The target is ClpS from a Phycisphaerales bacterium, an adaptor that delivers proteins to the ATP-dependent Clp protease. The site is a helical surface where hydrophobic side chains lie among polar and charged ones.

Target sequence: MPQDNESMPIDPPSFEESNETATATPELVEPIMDRLPPYAVLLHNDEVTDMLDVIETITDVTPLNRHRAVEVMLEAHMQGVSLVLTTHRELAELYMEQFESKGLTVTIEPAR

Starting nanobody: EVQLVESGGGLVQAGGSLRLSCVASGITISENVMAWYRQPPGNERDWVATILGDVTLYADSVKGRFTVSRDNAKNTLYLQMNSLEPEDTATYYCWDYNAKIWGQGTLVTVSS

The two are predicted to dock like this:
């Protein structure tokens, strides 16, 4: 009697596939930060603060080394605005607040 | 007395090269933010290039053609100008951002 088709047709493929595929729920395994939109931290020109103090503030607030901090300060001074770094929104907001507490003007925006 | 003295200007054919010098006396420029500016005939003074330590920044109009450099042993700032164009015709000035002094200027004329 070839009526055992019933015992074969109902694979619980969704459960078994779900279990095997669900254990690789890649969003939970991989760092979620890789999927968050990045934010640019922008330093604006400042004619009040001494250039060397601007450099020191950048190196104190951010992980940028002195060479990069000088580049950022010069670009902001000469061109009006410079990209300090790109990071996650919450950290970019913290950087903006830390720069403002030191008297510097910083904005953040979604990076492309 | 503190002075910046430019030299090396002259008449050059389009496509040619010229090297400007700015010799500082009465101050040491090795740690200072130094710049080149230029003033085309009948126009306002425009920024050309800035140097602090190893960091250099250029106006878009000269990027890739001009190179600012410094010889600390000679207390001298240089501007190497290549692929000169008639629009580069100007009086070129050395500026020290820290001492807030200008040089006297050196005239560059680029003929077509």
């Amino acid at each position: 009697m070839p009526q055992d088709n019933e015992s074969m047709p109902i694979d619980p493929p969704s459960f078994e596939e779900s279990n095997e595929t669900a254990t690789a729920t890649p969003e939970l395994v991989e760092p979620i930060m890789d999927r968050l939109p990045p934010y640019a931290v922008l330093l604006h020109n400042d004619e009040v603060t001494d250039m060397l103090d601007v450099i020191e503030t950048i190196t104190d607030v951010t992980p940028l080394n002195r060479h990069r901090a000088v580049e950022v300060m010069l670009e902001a001074h000469m061109q009006g605005v410079s990209l300090v770094l790109t990071t996650h929104r919450e950290l970019a907001e913290l950087y903006m607040e830390q720069f403002e507490s030191k008297g510097l003007t910083v904005t953040i925006e979604p990076a492309r | 007395e503190v002075q910046l003295v430019e030299s090396g200007g002259g008449l050059v054919q389009a496509g040619g090269s010229l090297r400007l010098s700015c010799v500082a006396s009465g101050i040491t420029i090795s740690e200072n933010v130094m710049a080149w500016y230029r003033q085309p005939p009948g126009n306002e003074r425009d920024w050309v290039a800035t140097i602090l330590g190893d960091v250099t920044l250029y106006a878009d109009s000269v990027k890739g053609r001009f190179t600012v450099s410094r010889d600390n042993a000679k207390n001298t700032l240089y501007l190497q100008m290549n692929s000169l164009e008639p629009e580069d015709t100007a009086t070129y000035y050395c500026w020290d951002y820290n001492a807030k002094i200008w040089g006297q200027g050196t005239l560059v004329t680029v003929s077509s």

Residues are numbered sequentially along each chain, without an antibody scheme. Every structure and binding outcome here is a computer prediction, with nothing measured. The starting nanobody, our first working design, has no reliably modelled position on ClpS.

## V55Y/Y58G

Binder V55 and Y58, both in CDR2, have no dependable contacts to start from. Is the target predicted to be bound less tightly after V55Y/Y58G?

Yes, less tightly. The placement stays uncertain, so contacts cannot explain why.

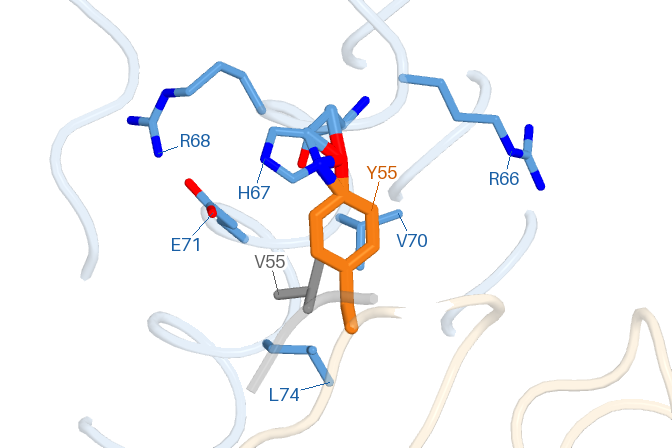
V55Y near target H67, V70 and E71, with the old side chain gray, the new one orange and target residues blue. Each close-up shows one of several predicted models, with close polar atoms joined by dashes; the description keeps to bonds found in a majority of the models.

## V55R

V55R exchanges the same small hydrophobic residue for a long, positive one. Is predicted binding tighter, looser or the same?

Looser. Again the nanobody finds no convincing position, and we keep the starting sequence.

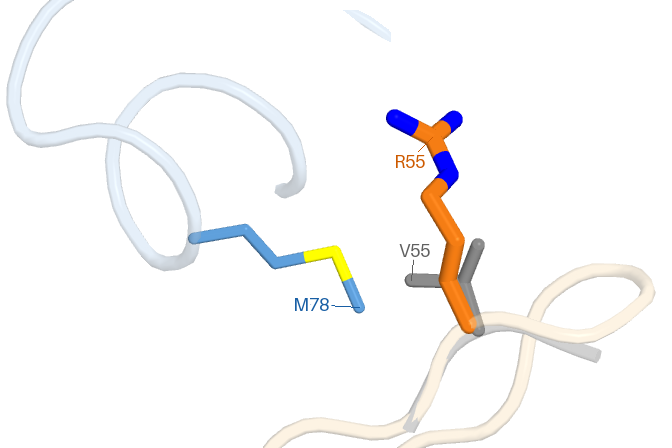
V55R near target M78, with the old binder laid onto the new pose.

## L52Y/Y97S

Binder L52 in CDR2 and Y97 in CDR3 also lack known partners. Where does L52Y/Y97S stand against the working design?

Behind it in predicted binding. With no trustworthy complex, neither substitution can be singled out.

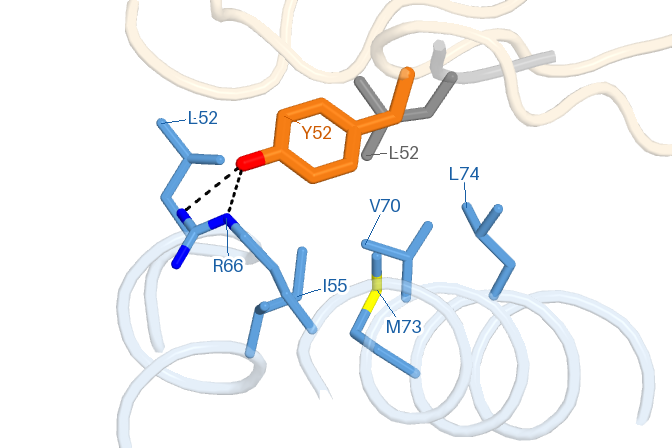
L52Y near target V70, M73 and L74.

## V55I/Y97D

V55I/Y97D slightly lengthens the valine and swaps the tyrosine for a short acid, still with no contacts to guide us. Gain, loss or neutral?

A predicted gain, and a defined interface appears. Binder I55 rests against target H67, V70 and E71, while binder D97 lies against target H77 and hydrogen-bonds to it. A hydrophobic contact and a polar anchor plausibly fix the orientation together. This becomes the working design.

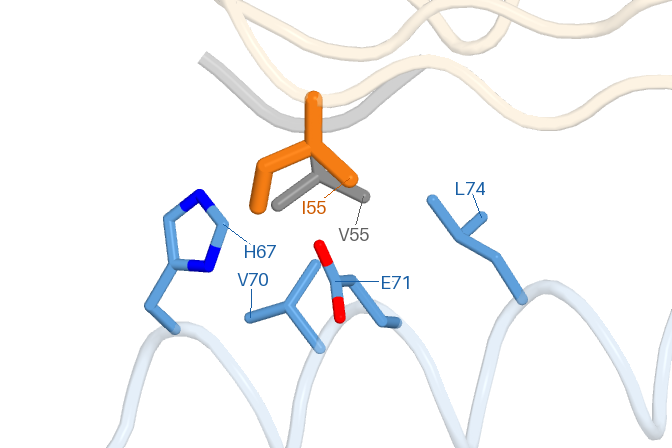
V55I beside target H67, V70, E71 and L74.

## L57R/D97L

Binder L57 in CDR2 contacts target L74 and E75, and D97 holds target H77. Should we expect weaker binding after L57R/D97L?

Yes, far weaker, and the placement becomes unreliable. Leucine cannot make the aspartate's hydrogen bond, and arginine may suit target L74 poorly despite the glutamates nearby. Either could be responsible.

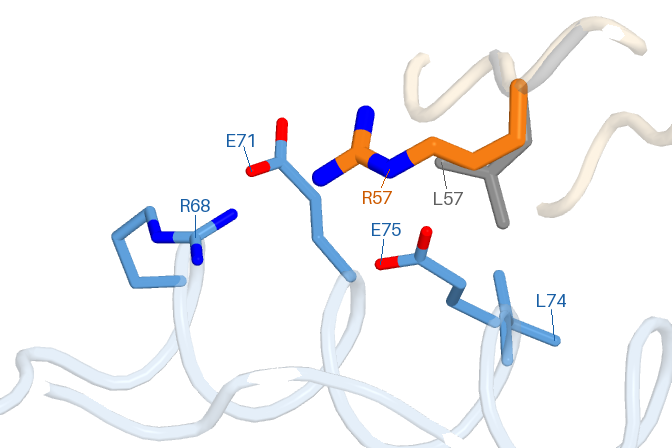
L57R near target E71, L74 and E75, with the variant laid onto the earlier pose.

## N32H

Binder N32, in CDR1, makes no consistent contact with ClpS. What is your verdict on N32H: tighter, looser or the same?

Looser, by prediction, and the complex is no longer well defined. The contacts offer no explanation.

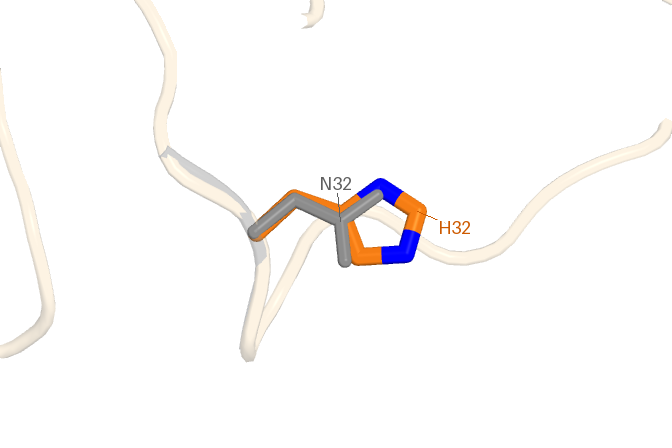
N32H, with the variant laid onto the earlier pose and no target residue close enough to draw.

## L57V

L57V shortens the binder side chain that meets target L74 and E75. Does this put it ahead of the working design, behind it or level?

Far ahead in predicted binding. Valine keeps both contacts and adds target E71. A shorter side chain gaining a partner suggests that CDR2 now sits more snugly against the helix. We carry L57V forward.

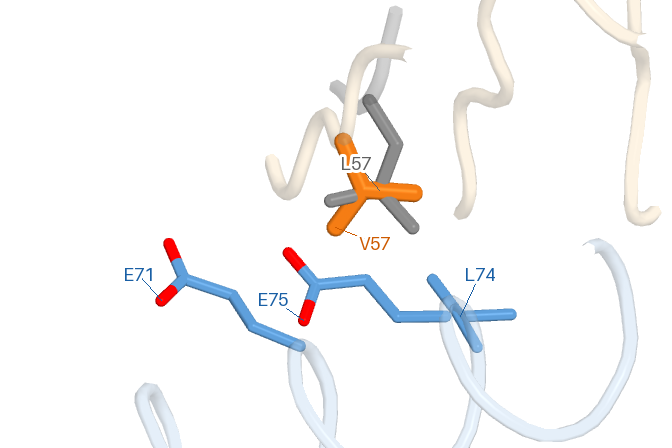
L57V beside target E71, L74 and E75.

## A59I

Binder A59 in CDR2 has no regular partner on the target. Would you call A59I a gain, a loss or neutral?

Neutral, as modelled. Isoleucine only grazes target Q79, probably burying too little surface to matter. Alanine stays.

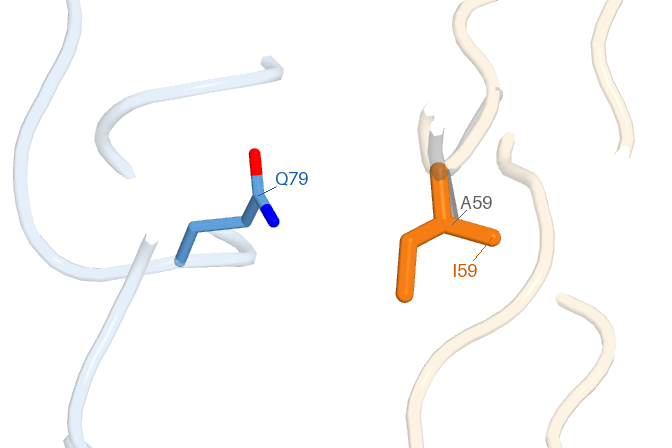
A59I near target Q79, with the old binder laid onto the new pose.

## T56L/V57L

In CDR2, binder T56 brushes target E71, while V57 contacts E71, L74 and E75. Will predicted binding weaken after T56L/V57L?

Yes, sharply, and no dependable placement remains. Restoring leucine at 57 undoes the earlier gain. Yet that leucine supported a defined complex alongside T56, so T56L appears to do harm too, perhaps by crowding the loop.

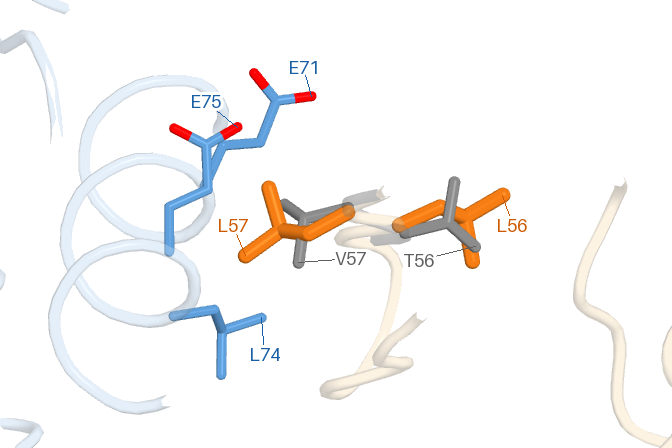
T56L/V57L near target E71, L74 and E75, with the variant laid onto the earlier pose.

## V33I/L52W

Binder V33 in CDR1 and L52 in CDR2 both lean on target L74. Does V33I/L52W make binding tighter, looser or no different?

Tighter, the prediction says. Both keep that contact, while I33 also reaches target M51 and W52 spreads over target V70 and M73. The larger side chains probably bury more of this hydrophobic patch, though we cannot divide the credit. Both enter the working design.

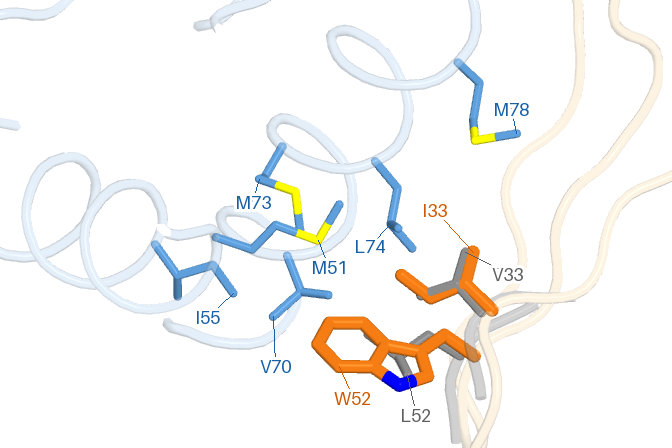
V33I/L52W among target M51, V70, M73 and L74.

## T28I/A99N

Neither binder T28 in CDR1 nor A99 in CDR3 engages ClpS consistently. Where would you place T28I/A99N relative to the working design?

About level in predicted binding. The replacements find no lasting partners either, and we keep neither.

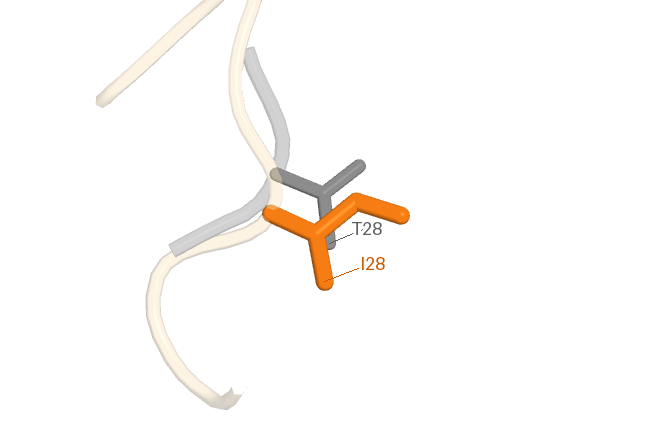
T28I, with the old binder laid onto the new pose and no target residue close enough to draw.

## T28I

Now T28I comes alone, replacing a threonine that lies off the interface. Is that a gain, a loss or neutral?

Predicted to be neutral. Isoleucine also stays clear of ClpS, so the previous result is unlikely to have hidden two opposing effects. Threonine stays.

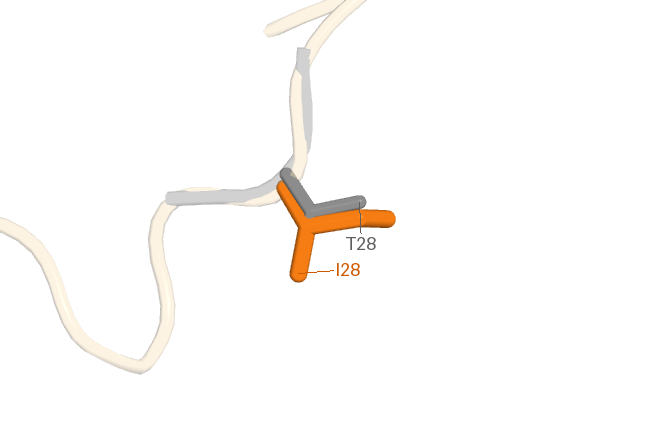
T28I, with no target residue close enough to draw.

## D97S

Binder D97 touches and hydrogen-bonds to target H77, and D97S offers a small hydroxyl instead. Is ClpS expected to be held less tightly?

Yes, much less tightly, and the placement turns uncertain. This substitution isolates the aspartate's importance. Serine can form hydrogen bonds, but it is shorter and uncharged, so the histidine probably needs the carboxylate's reach, its charge or both.

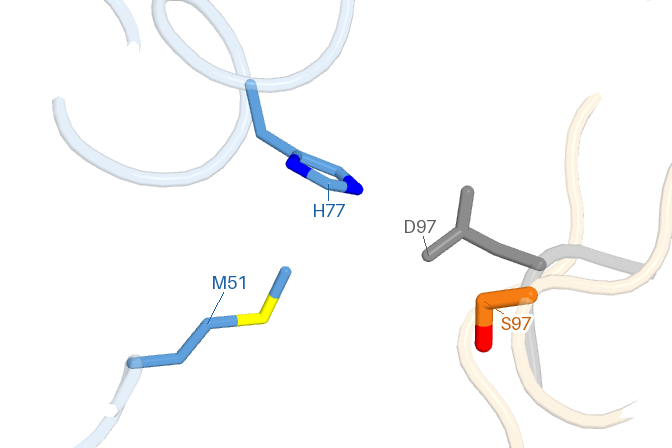
D97S near target M51 and H77.

## T28I/N32H

T28I/N32H alters two CDR1 residues, both without stable target contacts. Tighter, looser or the same?

Much the same in the prediction, and neither new residue engages ClpS. The earlier cost of N32H does not recur, perhaps because the interface is now sturdier. The working design is unchanged.

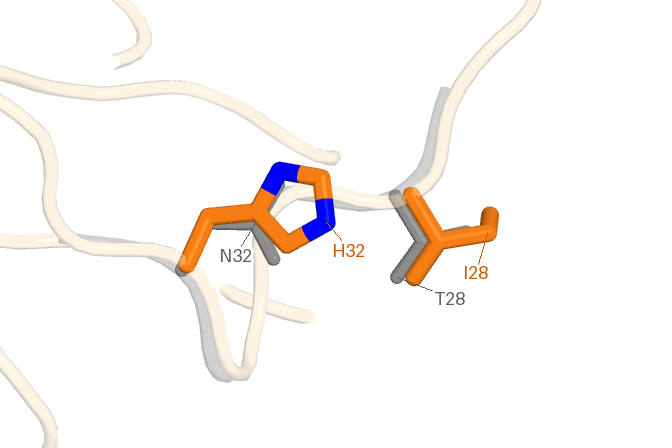
T28I/N32H, with no target residue close enough to draw.

## I55L/D97F

Binder I55 meets target H67, V70 and E71, and D97 pairs with target H77. How does I55L/D97F compare with the working design?

It falls far behind in predicted binding, with no secure position on ClpS. Losing the carboxylate could be enough to explain this, so the effect of leucine at 55 remains open.

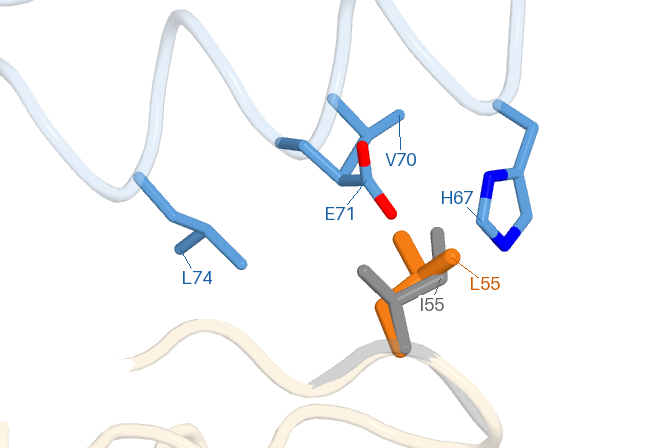
I55L near target H67, V70, E71 and L74, with the variant laid onto the earlier pose.

## N32H/A99N

N32H/A99N changes CDR1 and CDR3 at binder positions with no persistent partners. Do you expect a gain, a loss or a neutral result?

Neutral, by prediction. Both side chains remain out of steady contact, which likely explains the indifference. Neither is kept.

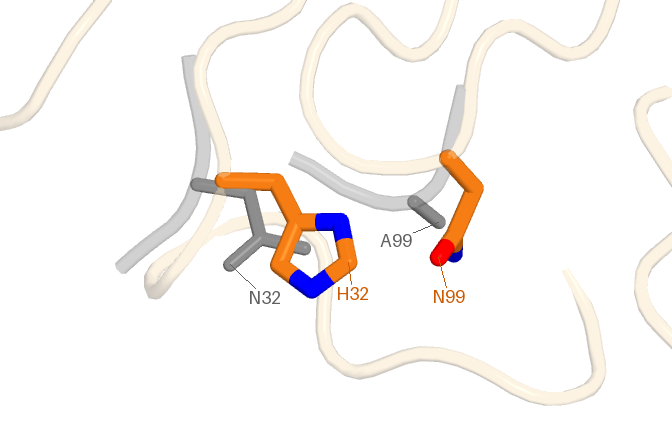
N32H/A99N, with no target residue close enough to draw.

## What ClpS asks of a binder

The best design carries V33I/L52W/V55I/L57V/Y97D. It has a confidently modelled interface and is predicted to bind far better than the starting nanobody.

Final sequence: EVQLVESGGGLVQAGGSLRLSCVASGITISENIMAWYRQPPGNERDWVATIWGDITVYADSVKGRFTVSRDNAKNTLYLQMNSLEPEDTATYYCWDDNAKIWGQGTLVTVSS

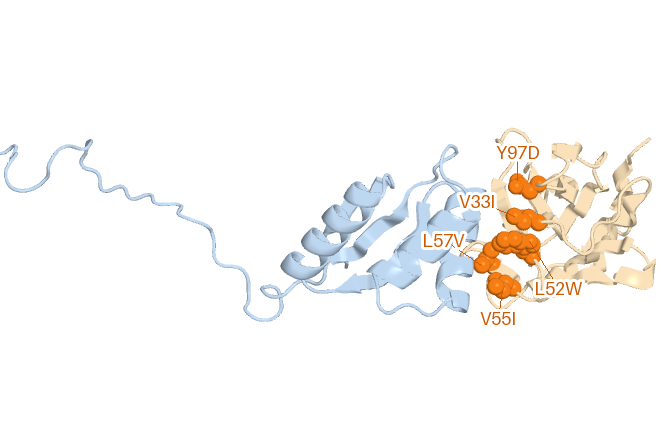
The whole final complex, with the target pale blue, the binder pale orange and side chains that differ from the start as orange spheres.

The predictions favor hydrophobic coverage around target L74, with side chains sized to their places. Binder I33 and the broad ring of W52 share L74 and extend over target M51, V70 and M73. Along the helix, compact branched residues suit CDR2: isoleucine at 55 against target H67, V70 and E71, and valine at 57 against E71, L74 and E75. Binder Y37, W47 and T50, never varied here, surround target M78, with W47 also meeting Q79.

The predictions also favor one polar anchor, aspartate at binder 97 facing target H77. Every variant that removes it fares far worse.

They argue against longer side chains at binder 56 and 57, and against arginine at 55, although that was tried only before an interface emerged. Substitutions at binder 28, 32, 59 and 99, which reach the target faintly or not at all, bring no predicted benefit.